Student: A loop proline, flanked in the site by leucine and phenylalanine side chains, marks this patch of bacterial ribosomal RNA large subunit methyltransferase H.

The target sequence: MKPIRLIVIGQTKAPYFRDACAHYLDALRRYLPAEEVVVRDGKSADPARRKAEEAKSLLARLGPRDFLVVLDEHGHSLPSRELAGKLRGMIEDPGRAPCFVVGGAFGLDAIVLARADCTLALGPGTLPHELARVVLYEQLYRAAAINAGAPYHH

The starting 94-residue minibinder: SDEDEDEKEELERQVRIFKLLIKFLKHELKEAGNSKDLKELRKLIKKKAEKYLKYFKEKGNKKLLKLAEKEKKEVMKAYEKAVKKVKDDEDDSQ

This is the structural model for those sequences.
Amino acid sequence: MKPIRLIVIGQTKAPYFRDACAHYLDALRRYLPAEEVVVRDGKSADPARRKAEEAKSLLARLGPRDFLVVLDEHGHSLPSRELAGKLRGMIEDPGRAPCFVVGGAFGLDAIVLARADCTLALGPGTLPHELARVVLYEQLYRAAAINAGAPYHH
Amino acid sequence: SDEDEDEKEELERQVRIFKLLIKFLKHELKEAGNSKDLKELRKLIKKKAEKYLKYFKEKGNKKLLKLAEKEKKEVMKAYEKAVKKVKDDEDDSQ
């Protein structure tokens, strides 16, 4: 089974969120193979240029068979059971590898959104990008636990 | 029904996310070292916390709306404290 790829822009800087991301990634890995892919932050002070730099680096990590899920506030907000069903469908398809993308501090360039196969909303609006990582990893862990028939633990 | 359980689970998830957002904002306010950073955090508080207040209001849960309003007030108190601290530091460095 191909690992789920969790693509993020830059290392998690806040220790509180770095520890939480590590915790949920470890928990997710008990159920299915997953890897974190860190794309370097763009260097430009201009937000549009920085997003374009990050998009170029991100898209270079993707092939045509990757199933790209992008976090977007206008995307679908799914209960944990629905997300678990979607995740199961993605990992059971041997021709595709699921990839989840969290944008950097300035969000994602439109070219990444145009490449997305599906969009997911975590809540009623955008979250700070490091918090969005924690939430995504927790939700994927919960979805994997649901698919395995396991109870939740905090 | 399954739909009722899904709505309850989603609301509980959003409460957890909101609490994490509040912790994030308080941490960033405490670490802020200059007035530029504080102005950006002020915008973030307005945009993110107010979105959650609207969300909880639309769900009709009075207890959660009261909680969210209280938490926003506490973040705003932390903001005012951070503004004073940074202003005092800037005055001392003249």
């Amino acid at each position: 089974m191909k690992p789920i790829r969790l693509i993020v822009i830059g290392q998690t800087k806040a220790p509180y969120f770095r520890d939480a991301c590590a915790h949920y990634l470890d928990a997710l890995r008990r159920y299915l193979p997953a890897e974190e892919v860190v794309v370097r932050d763009g260097k430009s002070a201009d937000p549009a240029r920085r997003k374009a730099e990050e998009a170029k680096s991100l898209l270079a990590r993707l092939g045509p068979r990757d199933f790209l899920v992008v976090l977007d506030e206008h995307g679908h907000s799914l209960p944990s059971r629905e997300l678990a069903g979607k995740l199961r469908g993605m990992i059971e398809d041997p021709g595709r590898a699921p990839c989840f993308v969290v944008g950097g501090a300035f969000g994602l360039d439109a070219i990444v959104l145009a490449r997305a196969d599906c969009t997911l909303a975590l809540g009623p609006g955008t979250l700070p990008h490091e918090l969005a990582r924690v939430v995504l990893y927790e939700q994927l862990y919960r979805a994997a636990a649901i698919n395995a028939g396991a109870p939740y633990h905090h | 029904s399954d739909e009722d359980e899904d709505e309850k689970e989603e609301l509980e998830r959003q409460v957890r996310i909101f609490k994490l957002l509040i912790k994030f904002l308080k941490h960033e306010l405490k670490e802020a070292g200059n007035s530029k950073d504080l102005k950006e955090l002020r915008k973030l508080i307005k945009k993110k916390a107010e979105k959650y207040l609207k969300y909880f209001k639309e769900k009709g849960n009075k207890k959660l709306l009261k909680l969210a309003e209280k938490e926003k007030k506490e973040v705003m108190k932390a903001y005012e404290k951070a503004v004073k601290k940074v202003k005092d530091d800037e005055d001392d460095s003249q």

How do they meet?

Tutor: That proline is target Pro128, under the binder's Leu21 and Phe24. Binder helix 1 runs from target Arg81 to target Tyr16, while helix 2 meets the loop around target Pro124. All structures here, and all verdicts on binding, are computed rather than measured.

Student: What does the binder swap Q14N do in helix 1?

Tutor: It scores about level with the start, which remains the current lead. Binder Gln14 hydrogen-bonds to the backbone of target Leu122. The shorter asparagine only grazes that loop, so this bond seems dispensable here.

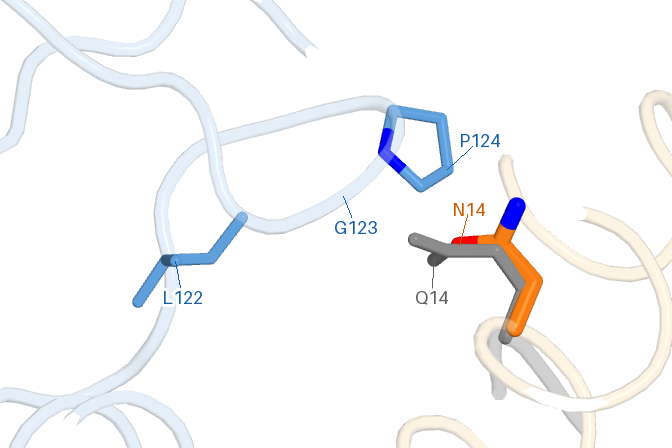
Q14N beside target Leu122, Gly123 and Pro124, with the old side chain gray, the new orange and target residues blue. These views use one predicted model apiece and draw its polar contacts as dashes; some don't hold up in repeat predictions, and the text doesn't count them.

Student: And E5H, Q14M, F24Y and L44Y together?

Tutor: That variant scores far below the start. Binder Gln14 bonded to target Leu122, and binder Phe24 rested on target Phe17 and Pro128. No reliable placement emerges afterward, and no single swap can be blamed.

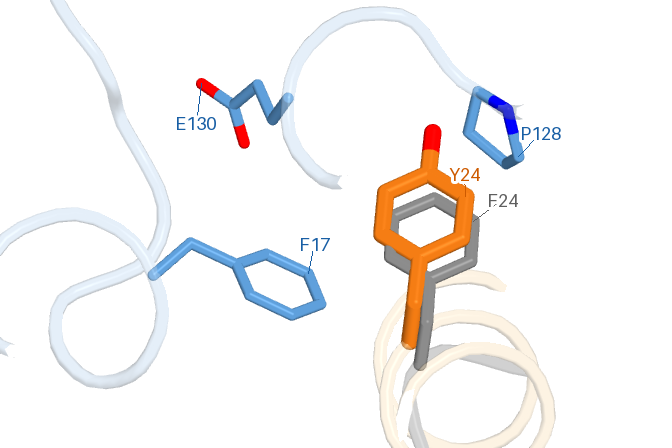
F24Y with target Phe17, Pro128 and Glu130.

Student: What about L44Q alone, in helix 2?

Tutor: It scores far above the start and becomes the current lead. Neither leucine nor glutamine keeps a steady hold on the target, and binder Arg13 even loses hydrogen bonds. The contacts don't explain the gain.

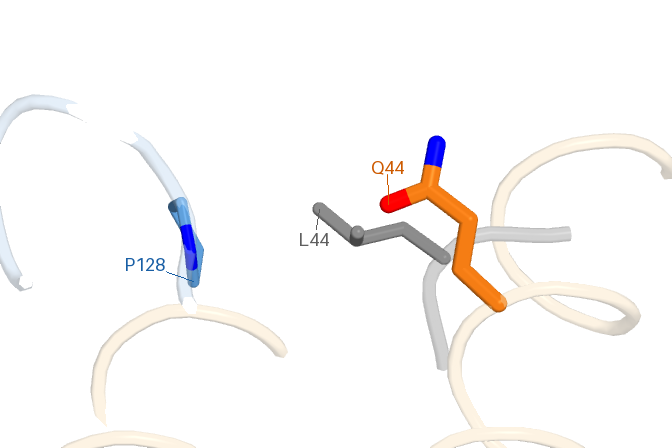
L44Q shown with target Pro128.

Student: How do E10Q, Q14E, L20F and K23H fare?

Tutor: They score far below the current lead. Previously binder Leu20 lay against target Leu131 and binder Gln14 made its backbone bond, while the other two positions hardly engaged. The new complex is too uncertain to interpret.

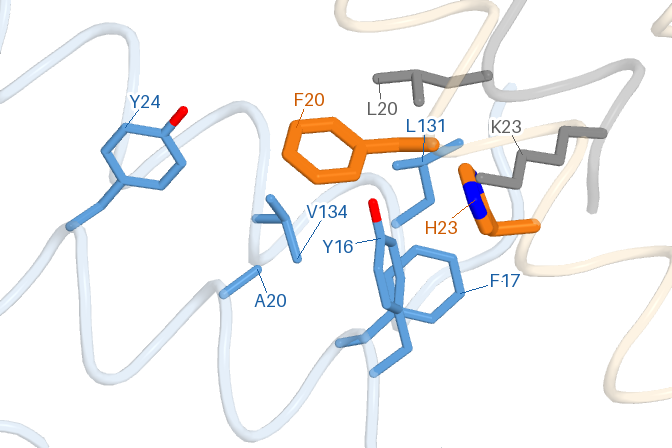
L20F and K23H among target Tyr16, Phe17, Tyr24 and Leu131.

Student: What happens with D6F, early in helix 1?

Tutor: The variant scores below the current lead. Phenylalanine still leans on target Arg81 but cannot form aspartate's salt bridge with it, suggesting that the negative charge matters.

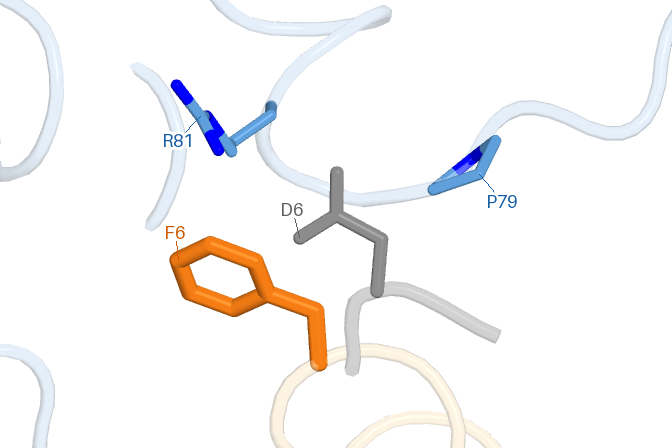
D6F beside target Pro79 and Arg81.

Student: And R16K, farther along that helix?

Tutor: It scores roughly the same and isn't kept. Binder Arg16 sat near another positive charge, target Arg142. Lysine makes no lasting contact, while binder Arg13 gains a salt bridge to target Glu138, without evident net benefit.

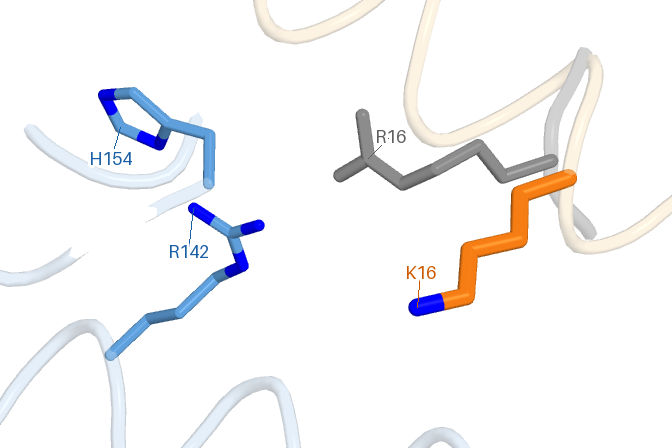
R16K with target Arg142 and His154.

Student: Suppose the swaps are E10L, R13N, L21M and K23H?

Tutor: Together they score below the current lead. Binder Leu10 settles on target Ser77, Leu78 and Pro79, which glutamate only brushed, and binder Asn13 and His23 add hydrogen bonds. However, binder Met21 trades target Pro128 for Leu127, and binder Ile17 and Leu20 lose hydrophobic contacts. Those losses may outweigh the gains.

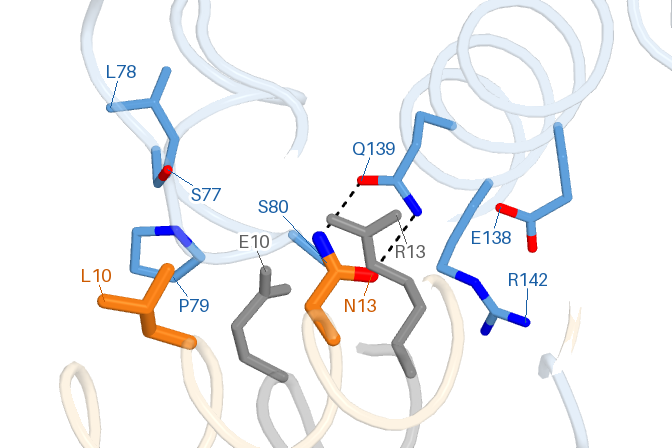
R13N and E10L with target Ser77 through Ser80 and Gln139.

Student: What about E10L with R13S, L20Q and K51H?

Tutor: That set scores far below the current lead. Binder Leu10 reaches target Ser77, but serine gives up arginine's packing on target Gln139, glutamine merely skims target Leu131, and histidine loses lysine's salt bridge to target Glu73. Any of these could contribute.

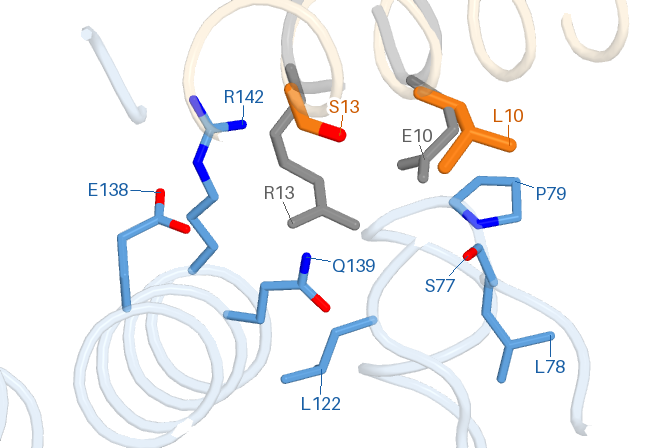
E10L and R13S with target Ser77, Leu78, Pro79 and Gln139.

Student: And E10M, R16K and H27W?

Tutor: This variant scores far above the current lead and replaces it. Binder Met10 lies along target Ser77, Leu78 and Pro79. Binder Trp27 covers target Lys13, Ala14 and Pro15, where histidine had no steady contact. Binder Lys16 bonds to target His154, though still near target Arg142. Added nonpolar packing at both ends of the interface plausibly helps, but the credit can't be divided.

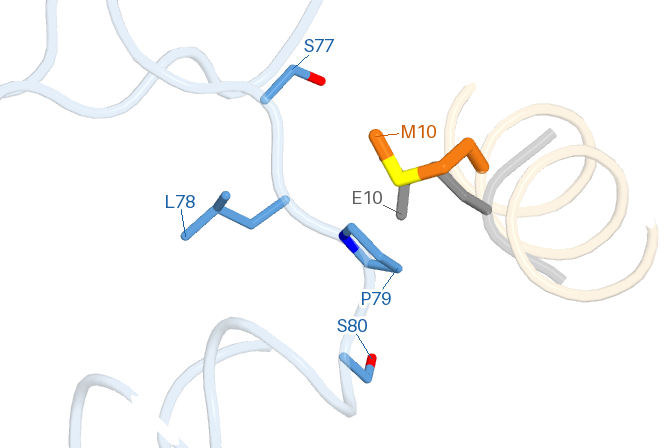
E10M beside target Ser77, Leu78, Pro79 and Ser80.

Student: From there, what do L21M, W27Y and K48E do?

Tutor: They score far below the current lead. Methionine keeps leucine's contacts, but the smaller tyrosine loses target Lys13. In helix 2, glutamate forfeits lysine's hydrogen bonds to target Thr126 and its packing on target Pro128, probably loosening the hold on that loop.

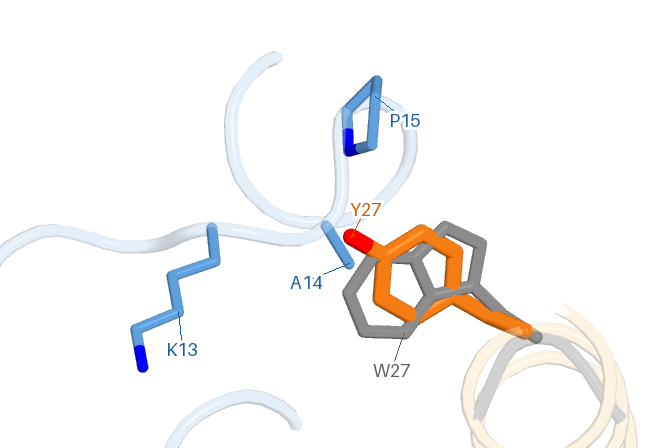
W27Y with target Lys13, Ala14 and Pro15.

Student: And Q14E by itself?

Tutor: It scores far below the current lead. The bond to target Leu122 disappears, as does binder Arg13's bond to target Ser80. Asparagine lost the former harmlessly in the starting design, so charge is the likelier problem: glutamate may be poorly tolerated beside this loop's backbone oxygens.

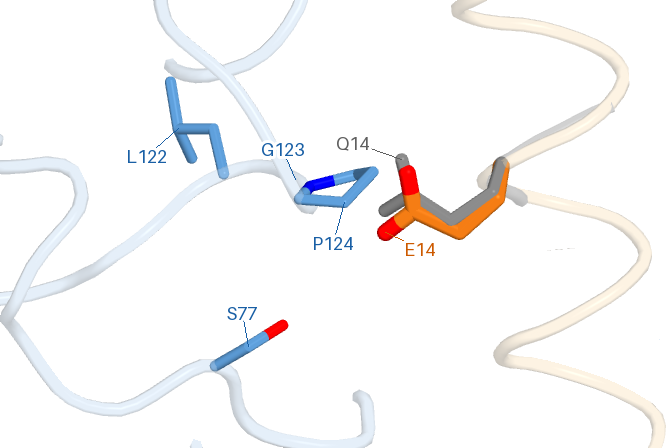
Q14E near target Ser77, Leu122, Gly123 and Pro124.

Student: What comes of L21A, F24S and K48A?

Tutor: The trio scores far below the current lead. All three original side chains packed against target Pro128, and none of the small replacements does. Serine retains target Phe17, but the bonds to target Thr126 vanish. Uncovering this central patch is the likely cost.

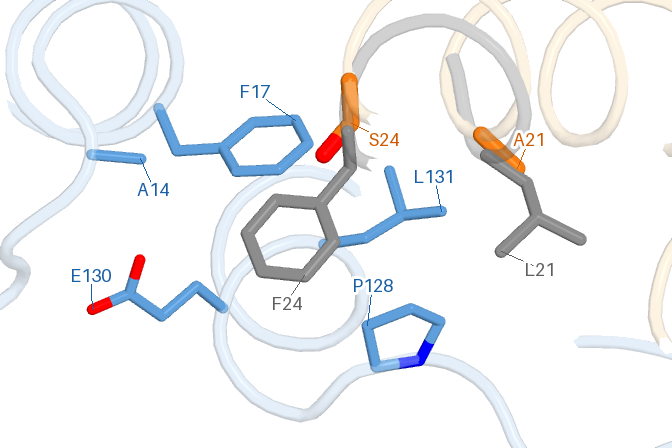
F24S and L21A with target Phe17, Pro128, Glu130 and Leu131.

Student: How about R13T, L20M and W27Y?

Tutor: They score below the current lead. Threonine bonds to target Arg142, replacing arginine's contacts with target Leu78, Ser80 and Gln139. Methionine keeps target Leu131 but loses target Tyr16 and Phe17, and tyrosine holds only target Ala14. Thinner coverage may explain the drop.

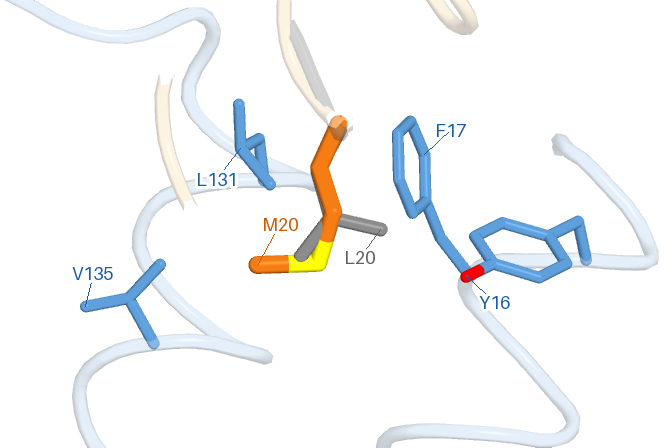
L20M among target Tyr16, Phe17, Leu131 and Val135.

Student: And E9L, R13Y and K48L?

Tutor: That combination scores far below the current lead. Tyrosine finds hydrogen bonds to target Glu138 and Gln139. But leucine side chains cannot hydrogen-bond, so binder position 9 loses target Ser80 and binder position 48 loses its bonds to target Thr126. The new contacts apparently don't compensate.

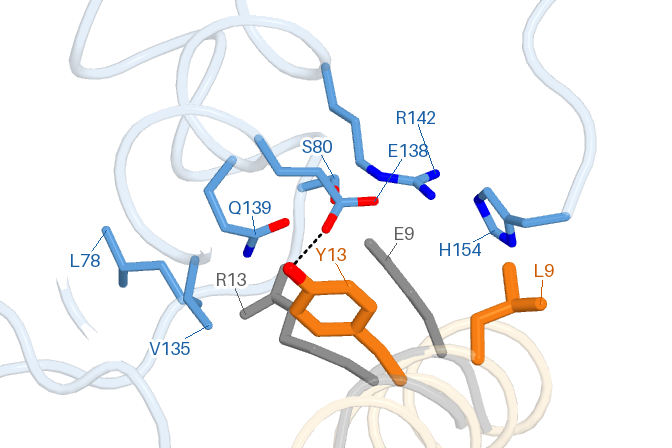
R13Y and E9L with target Ser80, Glu138, Gln139 and His154.

Student: What about K16E, I17W, W27I and K51M?

Tutor: This variant scores far below the current lead. Glutamate loses target His154, isoleucine leaves the patch around target Ala14, and methionine drops the salt bridge to target Glu73. Bulky binder Trp17 exchanges target Leu127 for Leu122 and Gln139, perhaps disturbing the helix's fit.

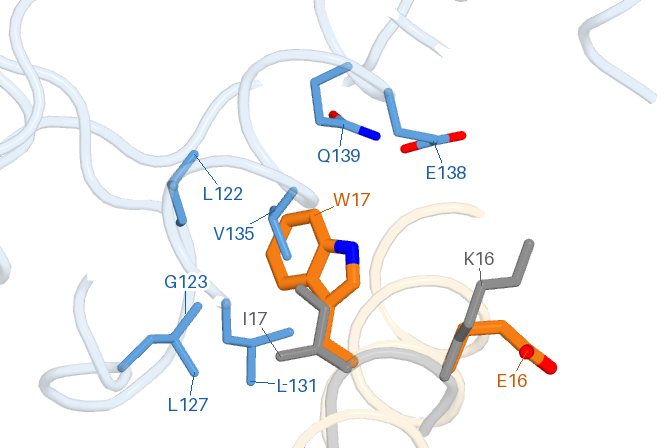
I17W and K16E with target Leu122, Leu127, Val135 and Gln139.

Student: And I17T, F24I, A49V and Y52F?

Tutor: They score above the current lead and are kept. Binder Thr17 retains target Leu127 but not Val135, binder Ile24 keeps phenylalanine's partners except target Ala14, and binder position 49 still makes no steady contact. Binder Phe52 adds target Leu127 to its contact with target Pro124, and binder Lys16 gains a salt bridge to target Glu138. These additions may outweigh the losses, including one bond from binder Lys48 to target Thr126.

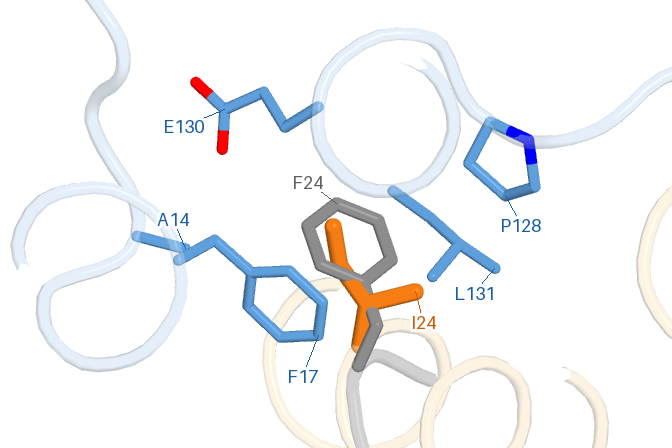
F24I with target Ala14, Phe17, Pro128 and Glu130.

Student: Which design comes out best overall?

Tutor: That one, carrying E10M, R16K, I17T, F24I, H27W, L44Q, A49V and Y52F. It scores far above the start, with a confidently predicted interface.

Its sequence: SDEDEDEKEMLERQVKTFKLLIKILKWELKEAGNSKDLKELRKQIKKKVEKFLKYFKEKGNKKLLKLAEKEKKEVMKAYEKAVKKVKDDEDDSQ

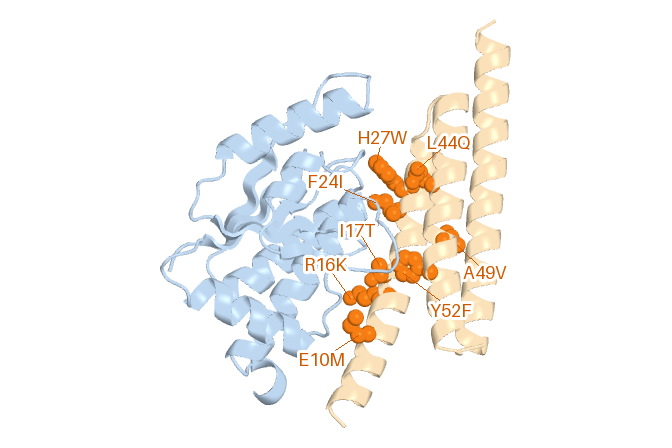
The whole final complex, target pale blue and binder pale orange, with side chains that differ from the start as orange spheres.

Student: So what does this target want from a binder?

Tutor: The predictions favor a hydrophobic center, with binder Leu20, Leu21 and Ile24 over target Phe17, Pro128 and Leu131, and binder Phe52 on target Pro124 and Leu127. At the flanks they favor methionine at binder position 10 and tryptophan at 27, though these arrived in one group. Binder Gln44 is favored for reasons the contacts don't reveal.

Around that center, they favor matched polar partners. The binder's Asp6, Glu9, Arg13, Lys48 and Lys51 meet the target's Arg81, Ser80, Gln139, Thr126 and Glu73, respectively, and binder position 14 suits a neutral amide. Single swaps argue against glutamate at 14 and phenylalanine at 6. Grouped swaps suggest, less certainly, avoiding tiny side chains over target Pro128, smaller replacements for binder Trp27, and the loss of binder Lys48 or Lys51.